Reshaping a nanobody against a phage pentapeptide repeat protein

The starting design is a nanobody set against a pentapeptide repeat protein from an uncultured Caudovirales phage. All structures and outcomes here are predictions, with no measurements behind them.

Target: MIINGLEIRPRADLTGADLTGADLTGADLFGADLTGANLTRADLTGADLRGADLFGADLTRANLTRANLTRANLTRANLTGARASATTQWPTDLLAALGVVIR

Starting nanobody: QVQLVESGGGLVQAGGSLTLSCVASGRTSSINAMGWFRQAPGKEREFVAAINLSDGSTNYADSVKGRFTISRDDAKNTVYLQMNSLKPEETAVYYCAAISILRGSSDFILSLYWGQGTQVTVSS

Co-folded model of the target and the binder:
């Protein structure tokens, strides 16, 4: 998969990548480096983000429905207005915090 | 739209105590929960404690139960972490986080905000 000249694949180096509004539905980004990437309004429906590094990434209004974020690093990521569902899989530590508001 | 500022970190002897503060500003009325995470060098980030700002219910990591207490001051938009009986392995950067949820019928809109972190160093 190639988006804006960027190869979307497991362990890809996407540091600082401009993926604004990208159609990443079902994308395989296992272990990818997305540090500081712009994913504003990206469609990540059903994407595999297991172990991905999203430190400081901008996920404003991204669609994370059915996304797998298990073991992803979301430290300092901007998740303002992101869409999620019961099928979105979160890192264990975030799930522990979300449990105080989602029963 | 929400900013979080941590304070109160520093150097403390093993067995000592420290109080962390996290002040929220901006659109604070939308925040449903606040909490603390920590990350030591070379380790994955881990959950420490969280509090529901509506009903005051809490959750703690097993490793800190009985020693750490999360509390709030709604008038100041501030959450506190009282850390007692500190251990050297609790040396880490401590991050404040805030969670806002808008629920739909089959999905929800999530906002997750982070502070910049405060260093806690526990010397043996």
């Amino acid at each position: 998969m190639i988006i804006n000249g960027l190869e979307i694949r497991p362990r890809a180096d996407l540091t600082g990548a401009d993926l604004t509004g990208a159609d990443l539905t079902g994308a395989d980004l296992f272990g990818a480096d997305l540090t500081g990437a712009n994913l504003t309004r990206a469609d990540l429906t059903g994407a595999d983000l297991r172990g991905a590094d999203l430190f400081g990434a901008d996920l404003t209004r991204a669609n994370l429905t059915r996304a797998n974020l298990t073991r992803a690093n979301l430290t300092r990521a901007n998740l303002t207005g992101a869409r999620a569902s019961a099928t979105t899989q979160w890192p264990t530590d975030l799930l522990a915090a979300l449990g105080v508001v989602i029963r | 739209q929400v900013q979080l500022v941590e304070s109160g970190g520093g150097l403390v002897q093993a067995g000592g105590s420290l109080t962390l503060s996290c002040v929220a500003s901006g659109r604070t009325s939308s925040i449903n929960a606040m909490g603390w995470f920590r990350q030591a060098p070379g380790k994955e980030r881990e959950f420490v404690a969280a509090i529901n700002l509506s009903d005051g219910s809490t959750n703690y990591a097993d490793s800190v139960k009985g020693r750490f207490t999360i509390s709030r001051d709604d008038a100041k938009n501030t959450v506190y972490l009282q850390m007692n009986s500190l251990k050297p392995e609790e040396t880490a950067v401590y991050y404040c986080a805030a969670i806002s949820i808008l629920r739909g019928s089959s999905d929800f809109i999530l906002s997750l905000y982070w502070g910049q972190g405060t260093q806690v160093t526990v010397s043996s």

Numbering is sequential along each chain, rather than following an antibody scheme. The nanobody's CDR3 pairs backbone to backbone with the target strand from Gly81 to Ala84, while its framework and CDR2 cover a helical stretch from Asp93 to Val101. Every swap is in the nanobody, and the residues it touches are the target's. Each trial builds on the running best and is compared with it.

Trial 1 makes N32G, S111D and Y113F. Ser111 hydrogen-bonds to the target's Gly81 backbone, while Asn32 and Tyr113 graze its Val101 and Thr80. What this set does, basically, is reduce predicted binding. Asp111 keeps the bond and adds contact with Thr80, so the contacts offer no explanation.

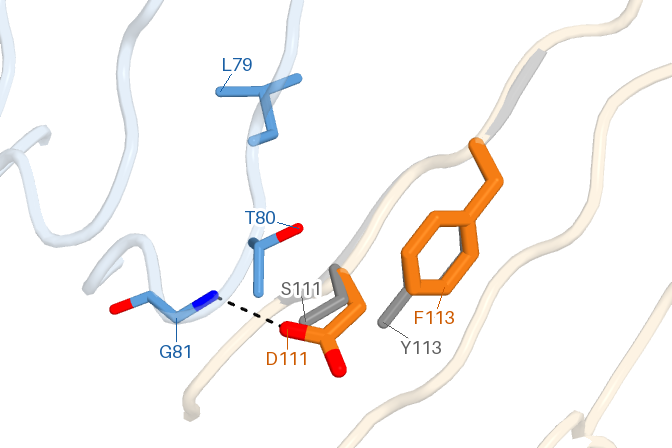
S111D and Y113F near target Leu79, Thr80 and Gly81, with old side chains gray, new ones orange and target residues blue. These views use one predicted model apiece and draw its polar contacts as dashes; a bond that most other predictions lack is treated as absent in the text.

Trial 2 makes S106T, L110A and Y113F. Leu110 pairs with the backbone of target Gly81 and Ala82 and rests on Trp90; the other two hardly reach the target. If these are introduced, the predicted verdict is severe impairment. The nanobody can no longer be placed reliably. Stripping hydrophobic cover from Trp90 is a plausible cause, though not an isolated one.

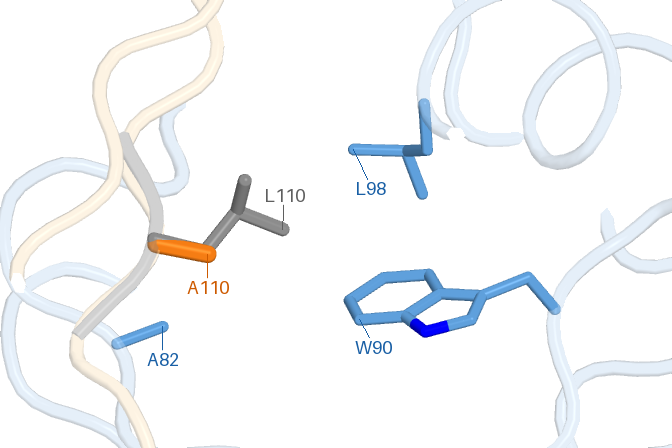
L110A beside target Ala82, Trp90 and Leu98.

Trial 3 makes S111A, removing the hydroxyl that bonds to target Gly81. If I had to sum up the prediction in a word, it'd be worse. Ala111 leans on Thr80, and nanobody Asp55 and Ser57 gain polar contacts with target Arg103. In this setting, those gains may not repay the lost bond.

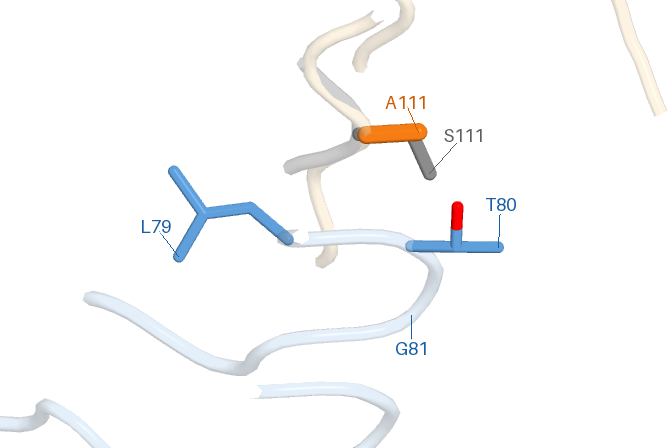
S111A beside target Leu79, Thr80 and Gly81.

Trial 4 makes Y113I, where tyrosine only brushes target Thr80. What it does, basically, is leave predicted binding about as it was. Isoleucine is just as peripheral, which probably explains the tolerance. Elsewhere, nanobody Leu112 gains a backbone bond to Leu79, and Glu44 loses its salt bridge with Arg71. The swap is not kept.

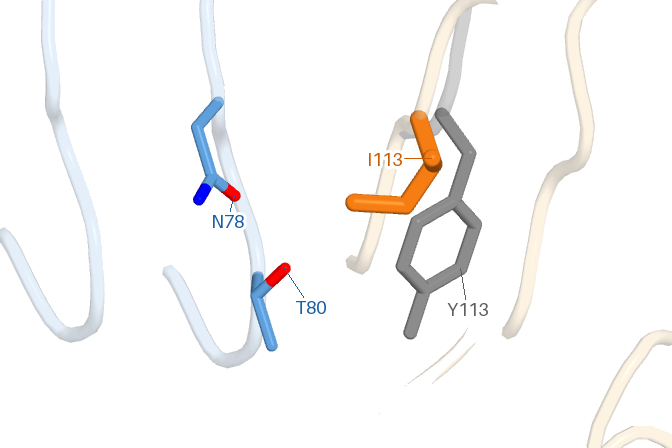
Y113I near target Asn78 and Thr80.

Trial 5 makes A50P, D107H and I109V. Ala50 touches target Ala97 and Val100, Asp107 forms a salt bridge with Arg83, and Ile109 lies against Gly81 and Arg83. With these introduced, the computed verdict is impairment. Histidine offers Arg83 a hydrogen bond in place of the salt bridge, and the shorter valine no longer reaches it, so a looser hold on that arginine may be responsible.

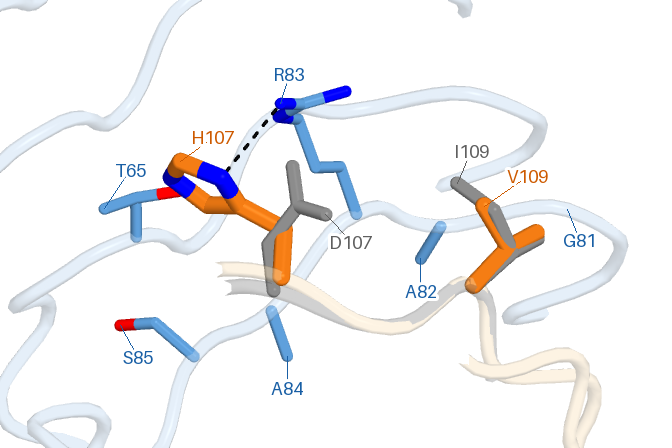
D107H and I109V around target Gly81, Arg83 and Ser85.

Trial 6 makes F108Y, I109V and L110P. Phe108 pairs with the backbone of target Ala84 and touches Ser85 and Ile102; Ile109 and Leu110 continue along the strand. Summed up, the prediction is much worse. No dependable binding arrangement emerges. Proline is the likeliest culprit, since it lacks the backbone NH that strand pairing uses.

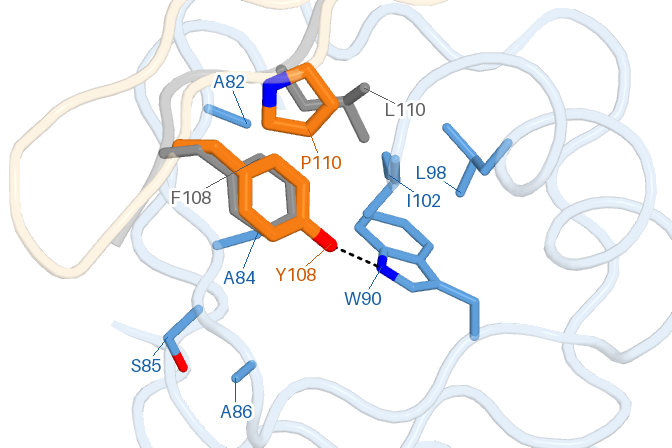
F108Y and L110P near target Ala82, Ala84, Trp90 and Ile102.

Trial 7 makes I51E, N52F and S106T. Asn52 touches target Val100 and bonds to its backbone, while Ile51 and Ser106 are marginal. What these do, basically, is lower expected binding. Phe52 trades the bond for contact with Val100 and Val101, and nanobody Ala50 loses Val100. The ring may be too bulky, or a charge at the normally inward-facing position 51 may unsettle CDR2.

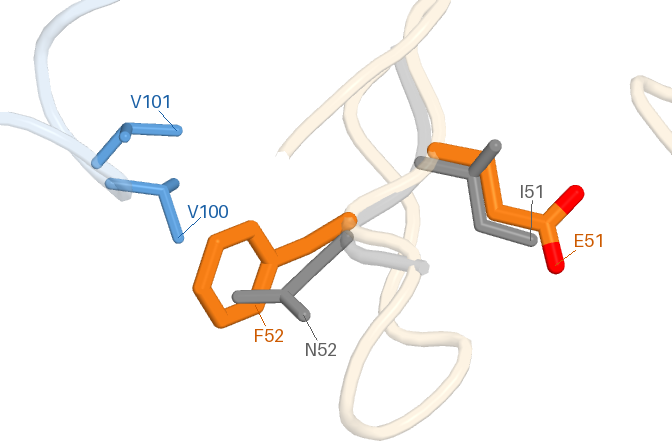
N52F and I51E near target Val100 and Val101.

Trial 8 makes N59D, F108V and L110Y. Asn59 bonds to the backbone of target Ala96, and Phe108 and Leu110 cover Ile102 and Trp90, respectively. If these go in, the predicted verdict is impairment. Strand pairing survives and Tyr110 reaches further, but Val108 loses Ser85 and Ile102, and Asp59 loses the bond. Either loss could contribute.

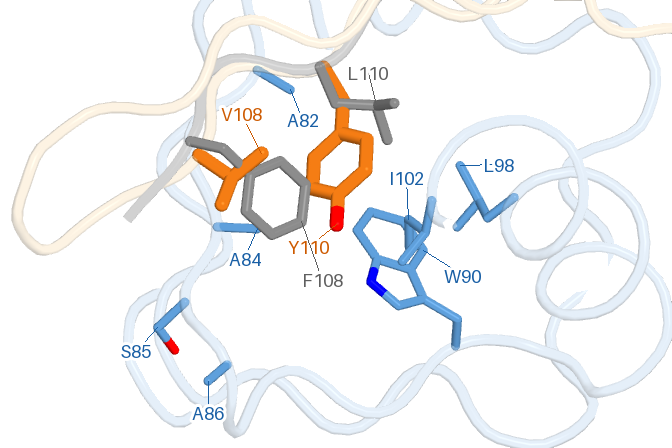
L110Y and F108V among target Ala84, Trp90, Leu98 and Ile102.

Trial 9 makes F108Y alone, at the ring lying against target Ala84, Ser85 and Ile102. In a word, the prediction is better. Tyrosine keeps those contacts and adds a hydrogen bond to Trp90, a likely source of the gain, although nanobody Arg103 loses its backbone contact with target Val101. This becomes the running best.

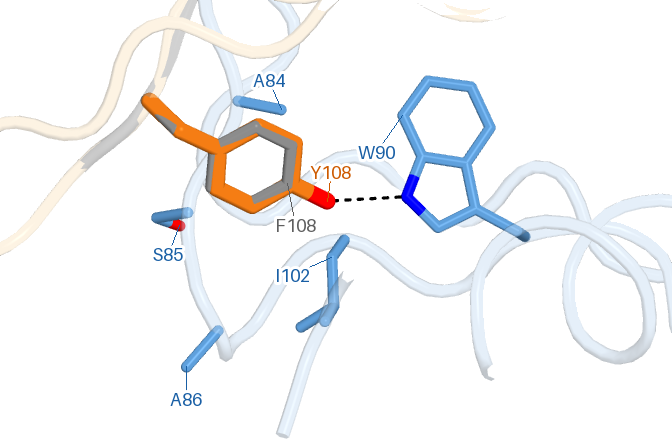
F108Y beside target Ala84, Ser85, Trp90 and Ile102.

Trial 10 makes D107G, Y108F and I109R. Asp107 and Ile109 both hold target Arg83, and Tyr108 bonds to Trp90. What the trio does, basically, is weaken modelled binding. The salt bridge and the Trp90 bond vanish, and Arg109 sits close to the target's Arg61 and Arg83. Replacing charge attraction with repulsion probably hurts.

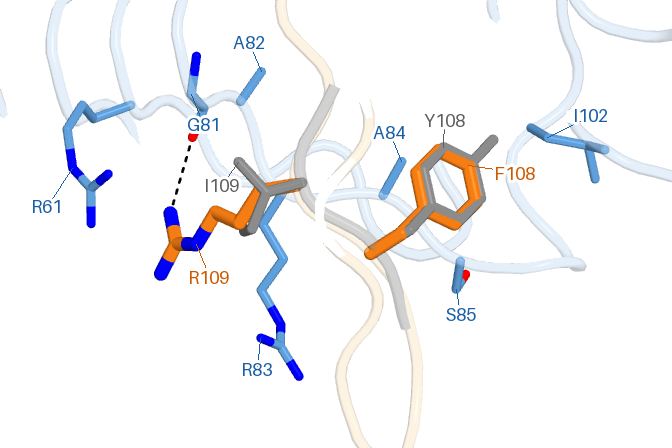
Y108F and I109R near target Arg61, Arg83 and Ala84.

Trial 11 makes I101V, R103L and L112F. Nanobody Ile101 touches target Ile102, nanobody Arg103 only grazes it, and Leu112 sits against Leu79 and Leu94. If these are introduced, the predicted verdict is improvement. Val101 and Phe112 keep their predecessors' partners, Leu103 makes no lasting contact, and Leu110 now reaches target Leu98. A larger ring may fill this leucine-lined patch better, but no swap can take sole credit. All three carry forward.

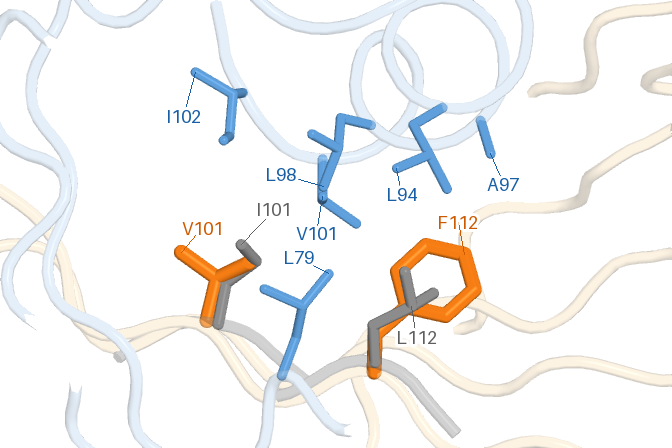
L112F and I101V near target Leu79, Leu94, Leu98 and Ile102.

Trial 12 makes Y108F, I109V and F112A, trimming side chains that touch target Trp90, Arg83 and the Leu79 and Leu94 pair, respectively. Summing up the prediction, I'd say far worse. The complex has no trustworthy arrangement, perhaps because CDR3 loses support at several points at once.

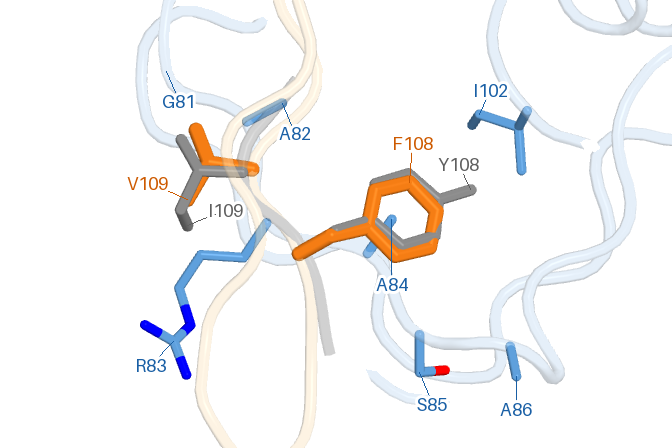
Y108F and I109V beside target Gly81, Arg83, Ala84 and Ile102.

Trial 13 makes A33L, N52L and L110F. Ala33 skims target Val100 and Val101, Asn52 bonds to the Val100 backbone, and Leu110 touches Trp90 and Leu98. What these do, basically, is cut predicted binding sharply. All three new side chains find hydrophobic partners, yet position 110 loses Leu98, Ala50 loses Val100, and Asn59 loses its bond to Ala96. The added bulk may shift the fit.

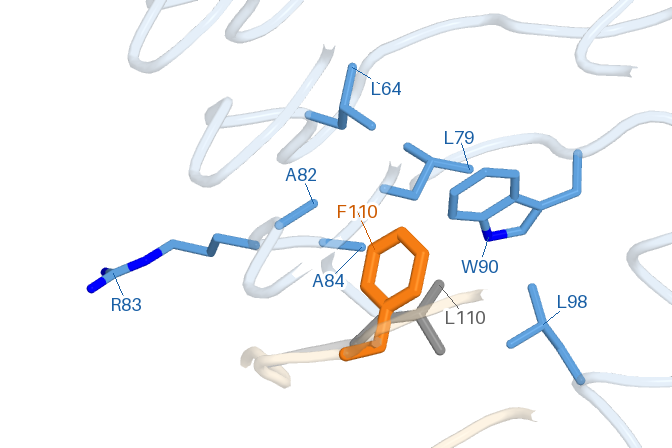
L110F among target Leu79, Ala82, Ala84, Trp90 and Leu98.

Trial 14 makes F112A alone, where the ring touches target Leu79 and Leu94. With it introduced, the expected verdict is impairment. Alanine reaches only Leu79, probably leaving a hydrophobic gap. The drop is milder than in trial 12, suggesting that the accompanying swaps mattered there.

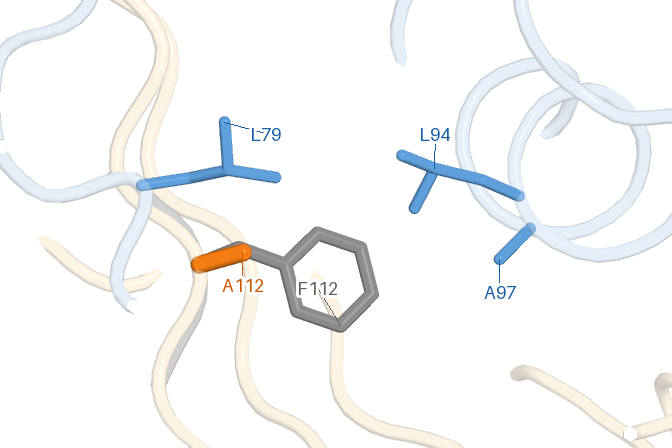
F112A beside target Leu79, Leu94 and Ala97.

Trial 15 makes Y108F alone, removing the hydroxyl bonded to target Trp90. If I had to give the prediction one word, it'd be neutral. The ring keeps its other contacts, and Phe112 gains target Leu98. The hydroxyl's value therefore seems to depend on its surroundings. Tyr108 stays.

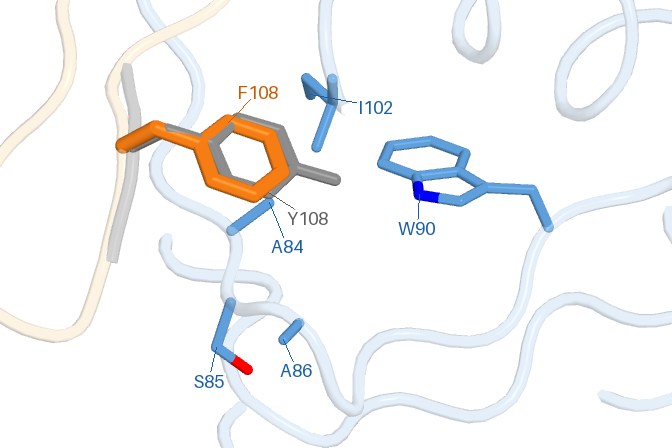
Y108F beside target Ala84, Ser85, Trp90 and Ile102.

Trial 16 makes N52G, at the asparagine bonded to the backbone of target Val100. What it does, basically, is reduce computed binding. Glycine scarcely meets Val100, suggesting that this position needs a side chain to engage the helix.

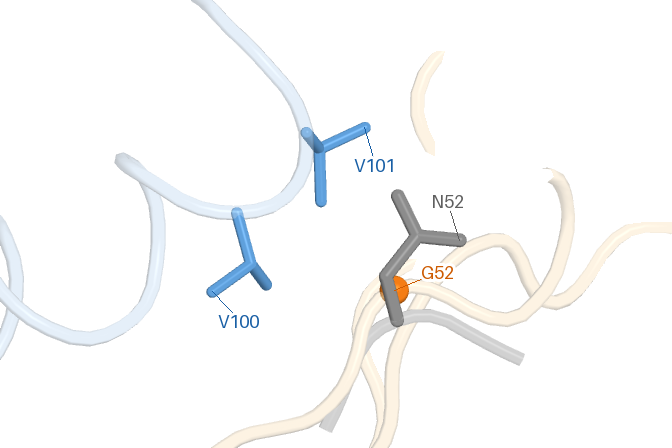
N52G near target Val100 and Val101.

Trial 17 makes N52L, S106D and S111A. Asn52 and Ser111 bond to the backbone at target Val100 and Gly81, and Ser106 brushes Ser85 and Ala86. If these are introduced, the predicted verdict is improvement. Leu52 lies against both Val100 and Val101, Ala111 touches Thr80, and Asp106 remains peripheral. Target Leu98 gains contact with Phe112 while losing Ile99 and Leu110. Leucine plausibly suits the two valines, but N52L belonged to a much poorer combination and S111A lost ground alone, so credit goes to the set. All three are kept.

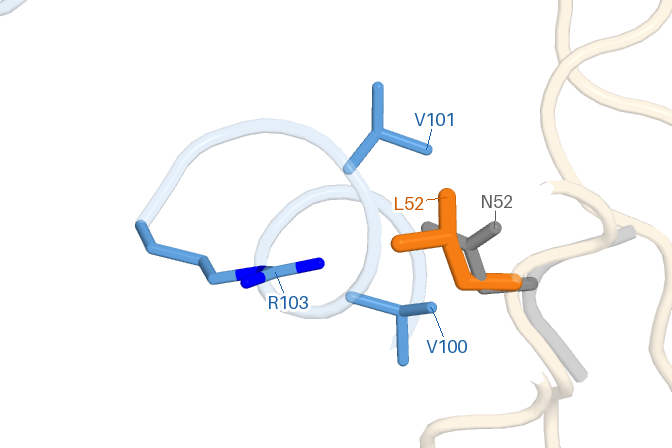
N52L beside target Val100, Val101 and Arg103.

Trial 18 makes F112R, where the ring now touches target Leu94 and Leu98. The prediction, summed up, is far worse. No reliable placement is found, most likely because burying a charge among leucines is costly.

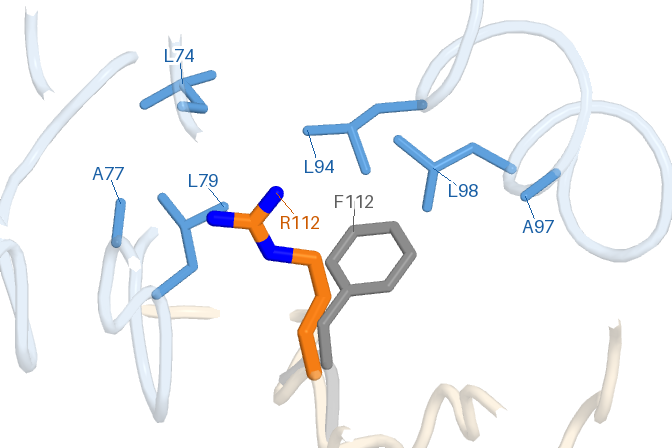
F112R laid onto the earlier design's pose, among target Leu74, Leu79, Leu94 and Leu98.

Trial 19 makes D107I, Y108W and F112M. Asp107 pairs with target Arg83, Tyr108 bonds to Trp90, and Phe112 covers Leu94 and Leu98. What these do, basically, is greatly reduce predicted binding. The nanobody's position becomes uncertain. Isoleucine cannot form the salt bridge and tryptophan may crowd the strand, but the effects cannot be separated.

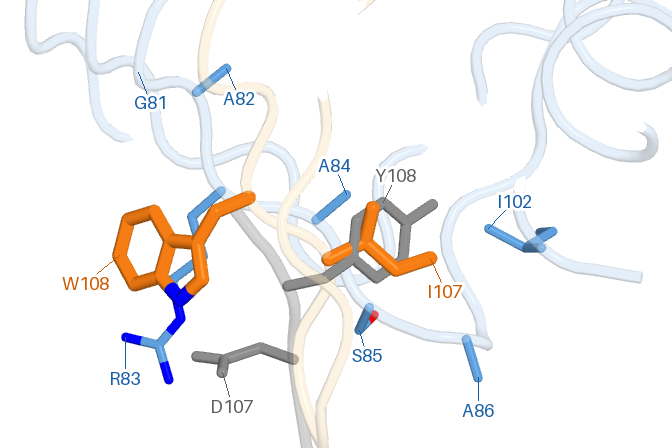
Y108W and D107I near target Arg83, Ala84, Ser85 and Ile102.

The best design overall comes from trial 17 and carries N52L, I101V, R103L, S106D, F108Y, S111A and L112F. It is predicted to bind far better than the start, with a confidently modelled interface.

Final nanobody: QVQLVESGGGLVQAGGSLTLSCVASGRTSSINAMGWFRQAPGKEREFVAAILLSDGSTNYADSVKGRFTISRDDAKNTVYLQMNSLKPEETAVYYCAAISVLLGSDDYILAFYWGQGTQVTVSS

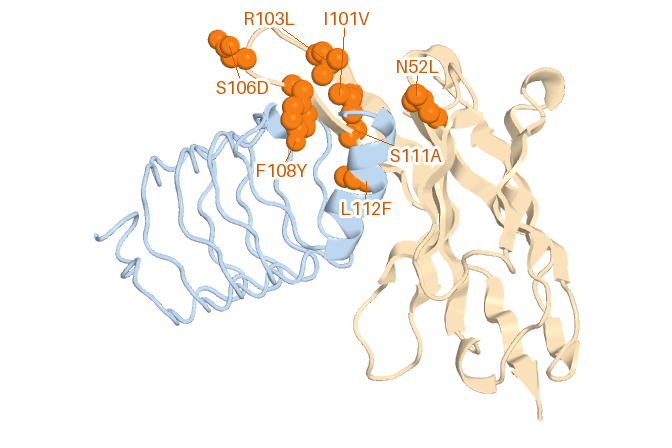
The whole final complex, with the target pale blue, the nanobody pale orange and side chains that differ from the start as orange spheres.

Against this target, the predictions favor a CDR3 that pairs with the strand from Gly81 to Ala84. Along the nanobody, that means aspartate at 107 and isoleucine at 109 to hold target Arg83, tyrosine or phenylalanine at 108 against Ile102, and leucine at 110 over Trp90. Position 112 needs a large hydrophobic side chain for the target's leucines, with phenylalanine in the best design.

On the helical side, the predictions favor a side chain at 52 that engages target Val100, whether asparagine or, in the right company, leucine. Nanobody Phe37, Phe47, Arg45 and Asn59 complete the modelled interface, with Arg45 countering target Asp93, though the first three were never varied. Avoid alanine or arginine at 112 and glycine at 52. On the weaker evidence of combined swaps, also avoid positive charge at 109, losing the acid at 107, and proline, alanine or aromatic rings at 110.